# Nanobody substitutions against an SMI1/KNR4 family protein

The surface covered by the binder lay mostly along a helix near the C-terminus of the target, an SMI1/KNR4 family protein from Bacillales, and took in a neighbouring strand and a few loop residues. The binder was a 118-residue nanobody. All structures and outcomes here were computed, and no binding was measured experimentally.

Target sequence: MIFEKISFYPGKITYEDFDIDINKPLDFEDDGLKEDMFKVQYPDNFILDIGWYSGVNKFNIYIIKDFDWDNPIKKTECDLVDLYSKTETYAVYIRDLLSN

Starting nanobody: EVQLQASGGGLVQPGGSLRLSCAASGITVSTLFMSWYRQAPGKQREVVATISSRGNTYYQDSVEGRFTISRDMAKNTVYLQMNSLKPEDTAVYFCNADDVNDADVDYWGQGTQVTVSS

In silico complex, binder last:
Amino acid sequence: MIFEKISFYPGKITYEDFDIDINKPLDFEDDGLKEDMFKVQYPDNFILDIGWYSGVNKFNIYIIKDFDWDNPIKKTECDLVDLYSKTETYAVYIRDLLSN
Amino acid sequence: EVQLQASGGGLVQPGGSLRLSCAASGITVSTLFMSWYRQAPGKQREVVATISSRGNTYYQDSVEGRFTISRDMAKNTVYLQMNSLKPEDTAVYFCNADDVNDADVDYWGQGTQVTVSS
């Protein structure tokens, strides 16, 4: 699990279906690169969602509120090298939003 | 033009202290999420400490109680006070500013090397 050291509290991982090794080049056939790769459900209907968009060969990381996928709270795209740090930052961002 | 200038790194013995500074221009540090990241050789870059636009602070478990992030709005500068330094804190430290209201908008400073050697 490449996100092993990231705390998603108070969210709960609800979907995890990929096989990425951060120390190896991406294998588009075998690493489970797809639009639905990783999802964390938070209180107040926040969702952290990670997928792969083959059209641009980038990961997409979303923060969604109230199931409004058309208007994400925050969205970024990144290469594998930034995936861990961007995911960690997004988890911190959601914790801050919930601390209101 | 946005610039983040990180400084204050150096060589220290275990148990020592350093204070990193991130001076910002072209943005206001109190309106963004300001973070310190670090990257050790052969490792992924990781977030160490964050101060949100609302002033809340967040720390990686391994540094909590030893590191303190703060900001000085008059100087438009973010600090990382690092106490009780350990060899595993050895890394290049980077300052980051993230505009929480705009997707894909963040800014990075150049890194400053911290080396903790026994």
């Amino acid at each position: 699990m490449i996100f092993e050291k990231i705390s998603f509290y108070p969210g709960k991982i609800t979907y995890e279906d990929f096989d990425i090794d951060i120390n190896k080049p991406l294998d588009f056939e075998d690493d489970g690169l797809k639009e639905d790769m990783f999802k964390v459900q938070y209180p107040d209907n926040f969702i952290l969602d990670i997928g792969w968009y083959s059209g641009v060969n980038k990961f997409n990381i979303y923060i969604i509120k109230d199931f409004d996928w058309d208007n994400p709270i925050k969205k970024t795209e990144c290469d594998l090298v930034d995936l861990y740090s961007k995911t960690e930052t997004y988890a911190v961002y959601i914790r801050d939003l919930l601390s209101n | 033009e946005v610039q983040l200038q990180a400084s204050g790194g150096g060589l220290v013995q275990p148990g020592g202290s350093l204070r990193l500074s991130c001076a910002a221009s072209g943005i206001t540090v109190s309106t963004l999420f300001m973070s310190w990241y670090r990257q050790a050789p052969g490792k992924q870059r990781e977030v160490v400490a964050t101060i949100s636009s609302r002033g809340n602070t967040y720390y990686q478990d391994s540094v909590e109680g030893r590191f303190t992030i703060s900001r000085d709005m008059a100087k438009n500068t973010v600090y990382l006070q690092m106490n009780s330094l350990k060899p595993e804190d050895t890394a290049v430290y980077f300052c980051n500013a993230d505009d929480v209201n705009d997707a894909d908008v963040d800014y990075w400073g150049q890194g400053t090397q911290v080396t903790v050697s026994s």

Numbering runs sequentially along each chain, without an antibody numbering scheme. In the starting model, the nanobody's framework met the early part of the helix, at target S85, E88 and T89. CDR1 and CDR2 gathered around target V92, Y93 and D96, while CDR3 reached target K74, T76, K86 and Y93. Every substitution was made in the binder, and each round was compared with the parent sequence, the best design up to that point.

## Round 1: F33Y and R54K

F33Y with R54K was called far better for predicted binding. In CDR1, Y33 kept phenylalanine's contacts with target Y93 and D96, and its hydroxyl allowed a new hydrogen bond to D96. In CDR2, K54 gave up arginine's salt bridge to target D96 but hydrogen-bonded to the backbone of both D96 and S99. Binder D98 also gained a hydrogen bond and packing with target Y93. The gain could not be divided between the substitutions, and both entered the parent sequence.

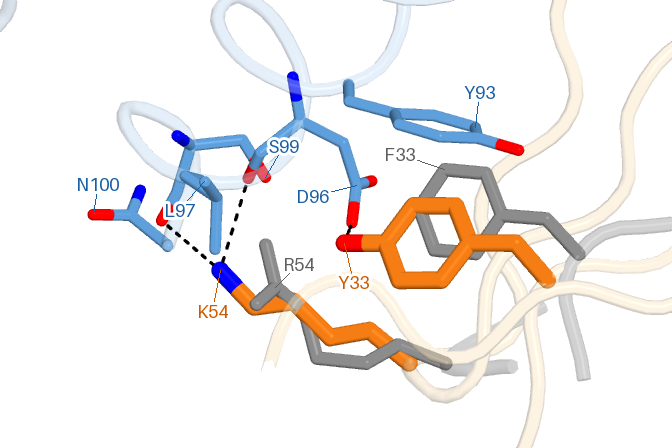
F33Y and R54K near target Y93, D96 and S99, with old side chains gray, new ones orange and target residues blue. These views use one predicted model apiece and draw its polar contacts as dashes; the text goes by what most predictions agree on, which may be fewer bonds.

## Round 2: Y58L and V100Y

Next to the parent sequence, the Y58L/V100Y variant was predicted to bind far worse, and it could not be placed reliably. Y58 in CDR2 had lain against target V92, R95 and D96, hydrogen-bonding to the last, which leucine cannot do. V100 in CDR3 had nestled against target Y93 and L97, where a tyrosine may have been too bulky.

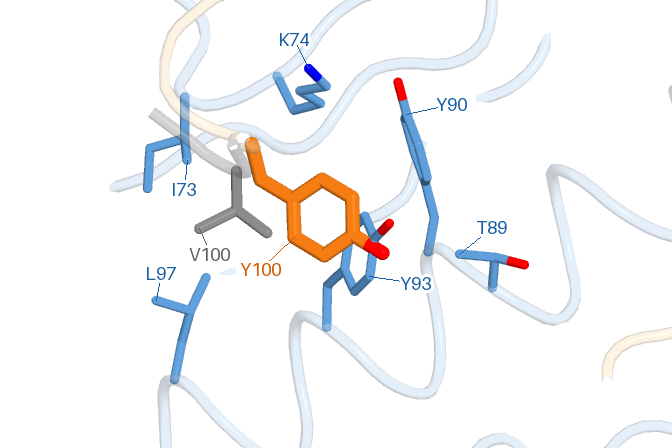
V100Y laid onto the earlier design's pose, near target K74, Y93 and L97.

## Round 3: Y33L and K54N

Grafting Y33L and K54N onto the parent sequence greatly loosened its predicted grip. No trustworthy pose emerged. Leucine lacks the ring and hydroxyl that Y33 had presented to target Y93 and D96, and asparagine may have been too short to reach the backbone as K54 had.

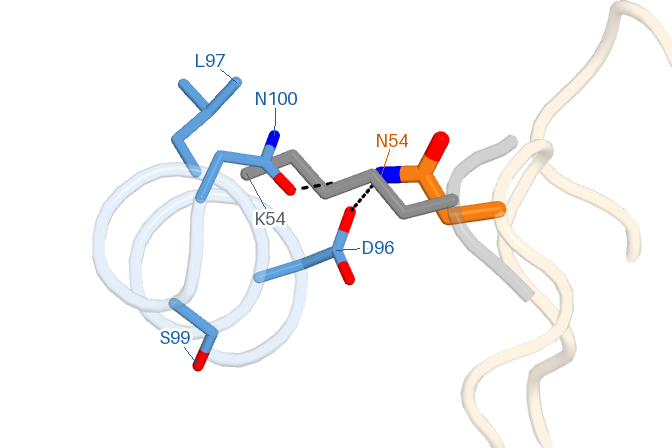
K54N beside target D96, S99 and N100.

## Round 4: Y33K, N96A and V100I

Predicted affinity for the Y33K/N96A/V100I variant fell sharply. The nanobody adopted a different pose, in which K33 and A96 had no lasting contacts and I100 only brushed target D36. Binder N96 in CDR3 had merely grazed target Y93, so removing the well-connected Y33 seemed the likelier cause.

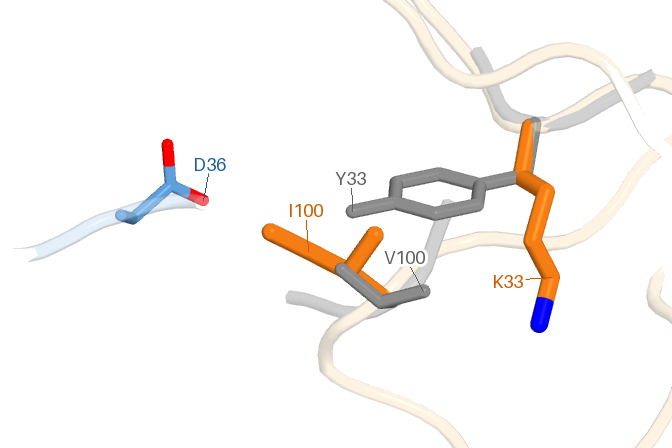
V100I and Y33K, with the old binder laid onto the new pose and target D36 drawn.

## Round 5: Y33F and Y58D

Introducing Y33F and Y58D lowered the computed affinity. F33 touched target V92 and Y93 but no longer D96. D58 formed a salt bridge with target R95, yet also lost tyrosine's contacts with D96, and binder D98 and V100 let go of target Y93. The new charge pair and extra CDR3 contacts with the target strand apparently did not make up for these losses.

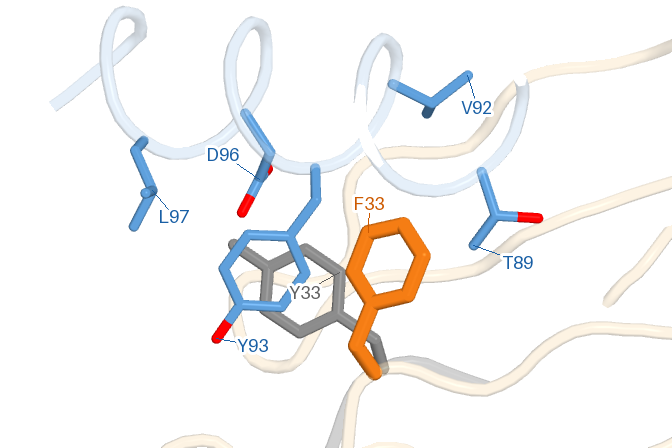
Y33F near target V92, Y93 and D96.

## Round 6: Y33L and V105E

For Y33L with V105E, the predicted call was worse. L33 reached target Y93 but not D96. In CDR3, E105 lost the backbone hydrogen bond that V105 had made to target K74, and its charge found no stable partner. Binder D98 also left target Y93 for Y90.

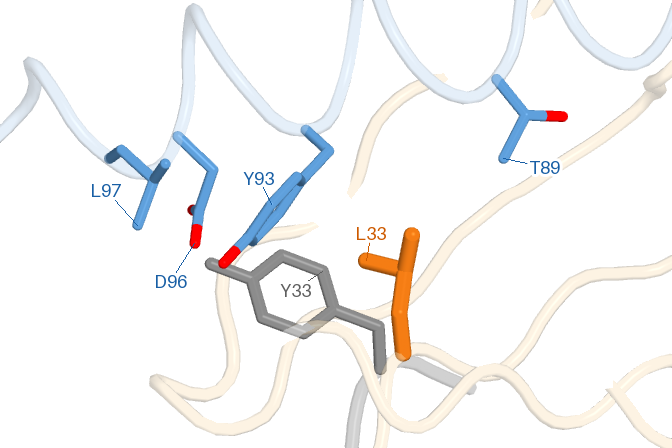
Y33L near target Y93 and D96.

## Round 7: K54V, V100T and N101D

The K54V/V100T/N101D variant was expected to bind far worse than the parent sequence, and its placement was uncertain. Valine cannot supply the side-chain hydrogen bonds of K54, and threonine put a polar group where V100 had met the hydrophobic surfaces of target Y93 and L97. Binder N101 had only skimmed target I73, so it had little contact to lose.

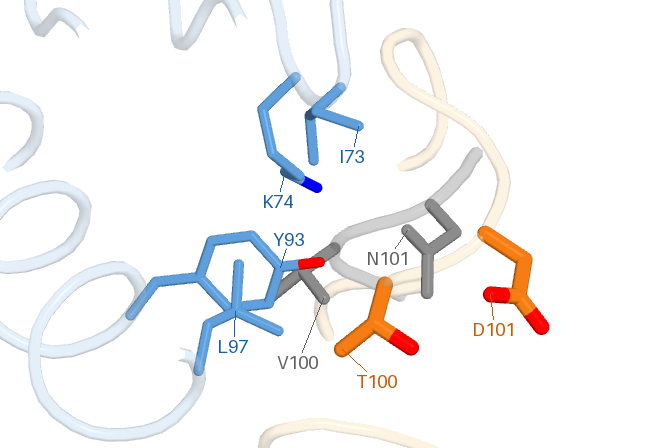
V100T and N101D near target I73, Y93 and L97.

## Round 8: N101D and D106E

Adding N101D and D106E, both in CDR3, improved the modelled grip. D101 skimmed target I73 as asparagine had, and E106 kept aspartate's salt bridge with target K86. The longer glutamate may have reached that lysine more comfortably, but the unchanged contacts did not explain the gain. Both substitutions were carried forward.

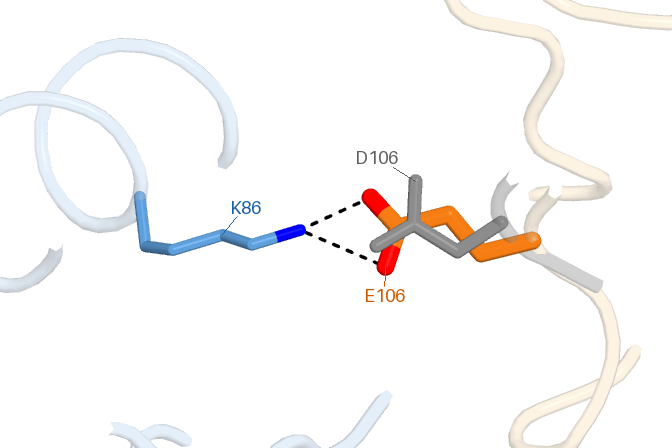
D106E beside target K86.

## Round 9: Y33F and K54N

Predicted affinity dropped steeply with Y33F and K54N. F33 still lay against target Y93 and D96 but had no hydroxyl to bond with D96. N54 bonded to target N100 in place of the D96 and S99 backbone, and framework Q44 lost touch with target I22. With the ring preserved, the result suggested that hydrogen bonds at this end of the helix mattered.

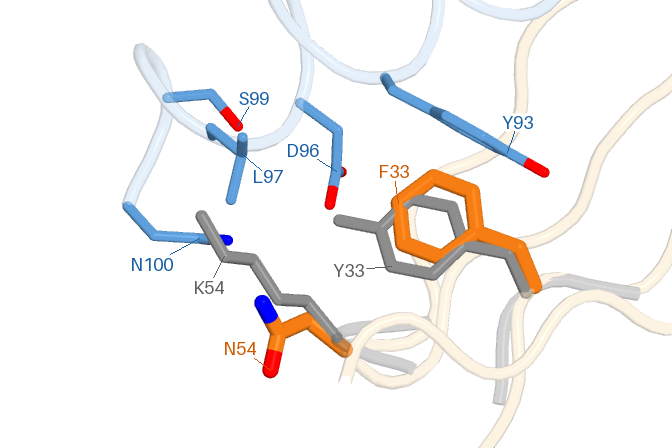
Y33F and K54N near target Y93, D96, S99 and N100.

## Round 10: D98E and E106D

Introducing D98E and E106D greatly reduced the predicted affinity. E98 kept aspartate's salt bridge to target K74 and hydrogen bond to Y93, and D106 still paired with target K86. However, binder D102, A103 and V105 all lost contacts with target K74. The extra methylene at position 98 may have displaced CDR3, although the reversion at 106 could have contributed.

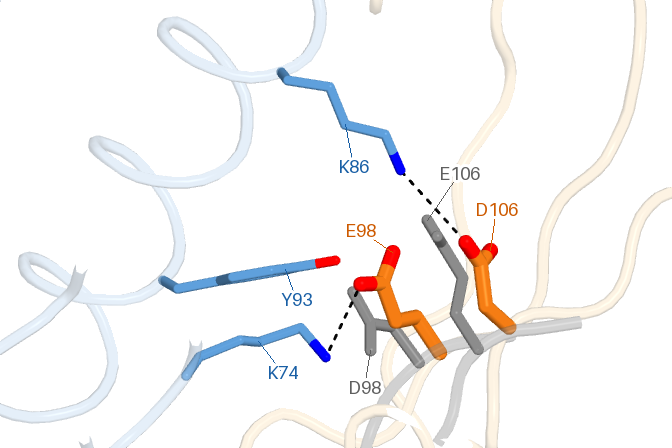
D98E and E106D with target K74, K86 and Y93.

## Round 11: K54Y and A103I

K54Y with A103I was called worse in the prediction. Y54 rested against target N100 without lysine's backbone hydrogen bonds, and binder N56 lost its bond to target S99. In CDR3, I103 touched target K74 and K75 just as alanine had, so the visible damage lay in CDR2.

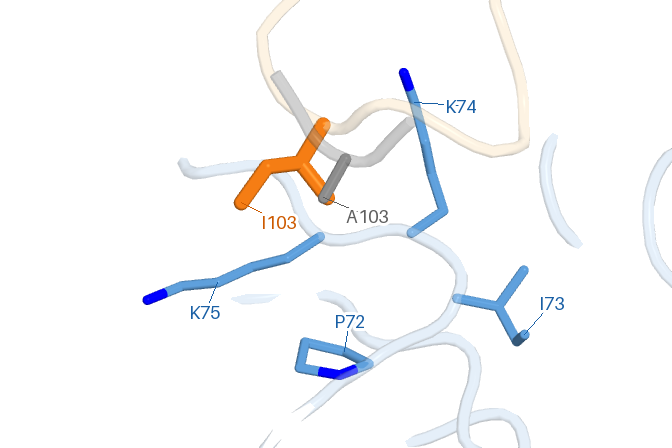
A103I beside target K74 and K75.

## Round 12: D98E and V105R

Compared with the parent sequence, the D98E/V105R variant was modelled as a weaker binder, even though E98 formed salt bridges with both target K74 and K86. R105, a positive residue near a lysine-rich patch, lost valine's backbone bond to K74. Binder D102 and A103 again came away from K74, and V100 left target L97. As in round 10, glutamate at 98 accompanied a less well seated loop.

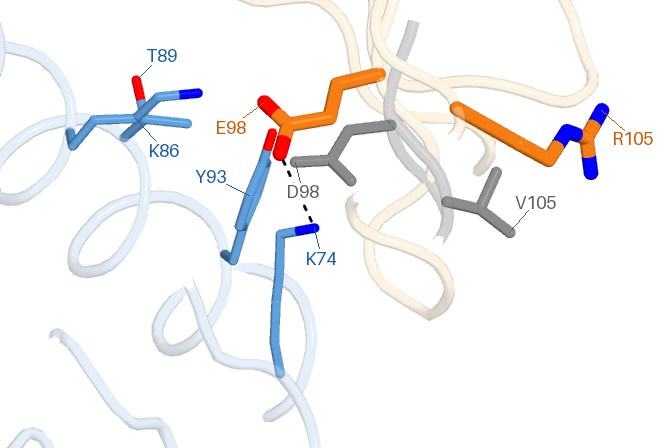
D98E and V105R near target K74, K86 and Y93.

## Round 13: Y33L and V105T

Grafting on Y33L and V105T weakened the predicted grip by a wide margin. T105 preserved the backbone bond to target K74, and binder A103 gained bonds to the strand. L33, however, again missed target D96, while binder D98 lost target Y93 and V100 lost L97. The resemblance to round 6 pointed to the leucine, though neither round isolated it.

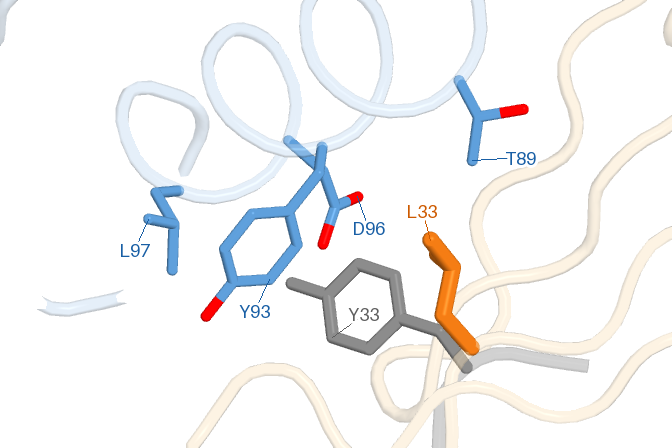
Y33L near target Y93, D96 and L97.

## Round 14: Y33A and D104Y

Computed affinity for the Y33A/D104Y variant went far down, with no dependable pose. Alanine removed nearly all of the side chain that had spanned target Y93 and D96. D104 in CDR3 had only grazed target K74, although replacing it also took a negative charge away from the target's lysines.

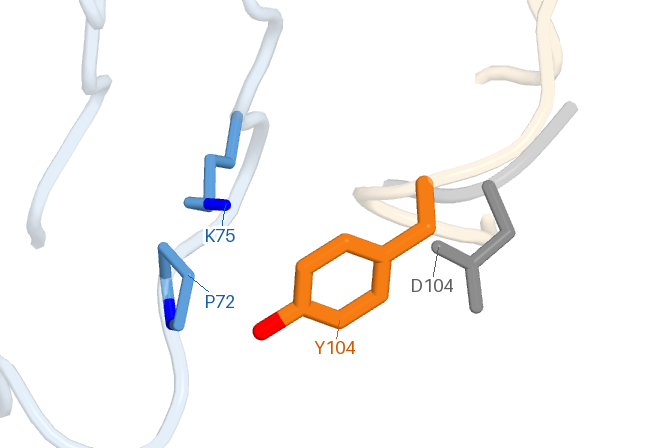
D104Y near target P72 and K75.

## Round 15: Y33R, Y58N and D98F

Introducing Y33R, Y58N and D98F cut the expected affinity severely and left the pose unresolved. Both tyrosines that had bonded to target D96 were gone, and phenylalanine could reproduce neither the salt bridge from D98 to target K74 nor its hydrogen bond to Y93.

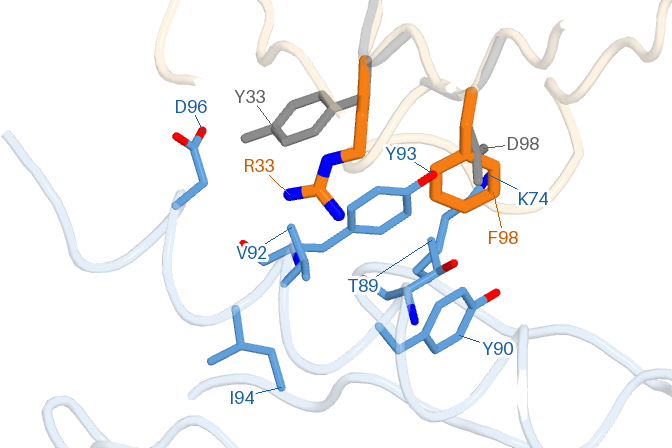
Y33R and D98F laid onto the earlier design's pose, near target K74, Y93 and D96.

## Round 16: N56E and D99W

The predicted call for N56E with D99W was far worse. The complex could not be modelled with confidence. N56 in CDR2 had hydrogen-bonded to target D96 and S99, and a glutamate there would probably be repelled by D96. In CDR3, binder D99 had bonded through its backbone to target K74, an arrangement that a bulky tryptophan may have disturbed.

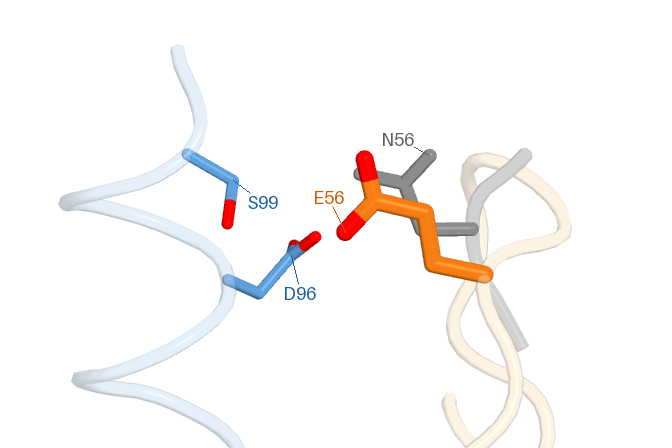
N56E beside target D96 and S99.

## Round 17: V100I, D101N and A103D

Next to the parent sequence, the V100I/D101N/A103D variant was predicted to bind better. I100 kept valine's contacts with target Y93 and L97, perhaps filling the space more fully, while N101 made no persistent contact. D103 stayed against target K74 and K75 and added a hydrogen bond to the K75 backbone, placing an acid beside two lysines. Binder K54 gained packing with target D96 and framework Q60 bonded to target E88, although binder D102 and V105 lost their backbone bonds to K74. All three substitutions were kept, with no way to credit one alone.

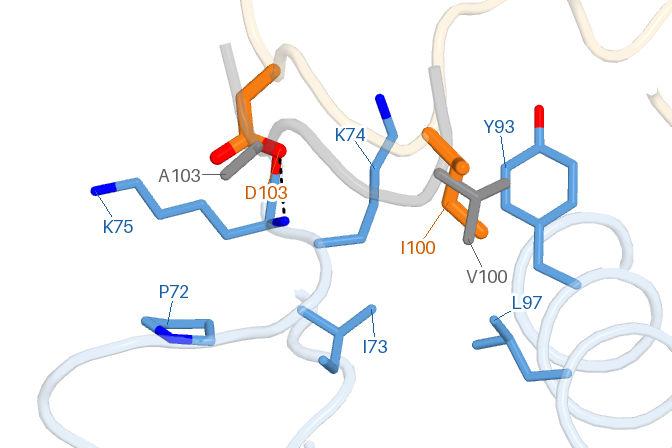
V100I and A103D near target K74, K75, Y93 and L97.

## Round 18: Y58G and D98G

Placing Y58G and D98G in the parent sequence greatly loosened its modelled grip. G58 only brushed target E88, V92 and R95, and G98 lost aspartate's hold on target K74 and Y93. The pose shifted, and despite some new contacts, binder Y33 lost its packing with target D96 and Y37 its bond to target T89. The two deleted side chains had probably helped hold the nanobody in register.

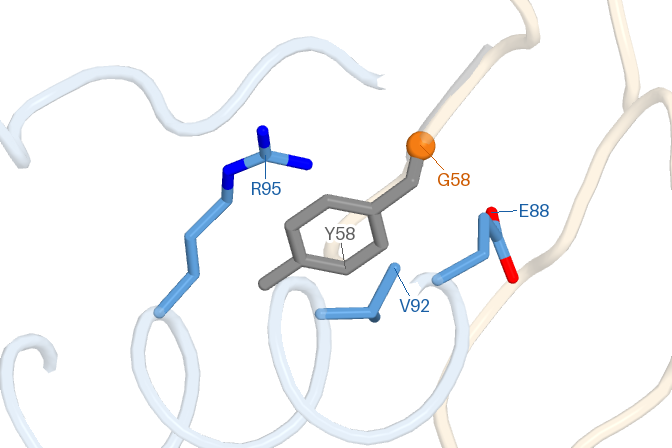
Y58G, with the old binder laid onto the new pose, near target E88, V92 and R95.

## The best design

The round 17 design was the best overall, with a confidently modelled interface and far better predicted binding than the start. It differed from the starting nanobody by F33Y, R54K, V100I, A103D and D106E.

Final nanobody: EVQLQASGGGLVQPGGSLRLSCAASGITVSTLYMSWYRQAPGKQREVVATISSKGNTYYQDSVEGRFTISRDMAKNTVYLQMNSLKPEDTAVYFCNADDINDDDVEYWGQGTQVTVSS

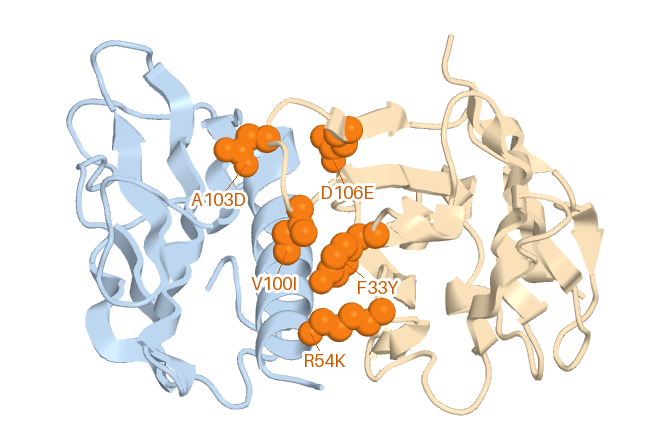
The whole final complex, with the target pale blue, the binder pale orange and side chains that differ from the start as orange spheres.

## What this target wants from a binder

The predictions favored surrounding target D96 with hydrogen-bond donors: binder Y33, S52, N56 and Y58, with K54 reaching the backbone of target D96 and S99. Tyrosine suited positions 33 and 58, probably because it combines that bonding with broad packing against target Y93 or V92. Binder position 100 did best with a branched hydrophobic residue, valine or isoleucine, against target Y93 and L97. Framework Y37, Q44, V47 and Q60, which were never varied, covered the earlier part of the helix.

Around the target's lysines, the models favored acids in CDR3: a short aspartate at 98 linking target K74 and Y93, aspartate at 103 beside K74 and K75, and glutamate at 106 paired with K86.

The predictions argued against replacing either tyrosine or K54, putting an acid at 56 or 58 near target D96, lengthening or removing the acid at 98, and placing a charge at 105. An extra salt bridge was no guarantee of better predicted binding when neighbouring contacts were lost. Because substitutions always came in groups, these preferences remain inferences, best supported where they recurred across rounds.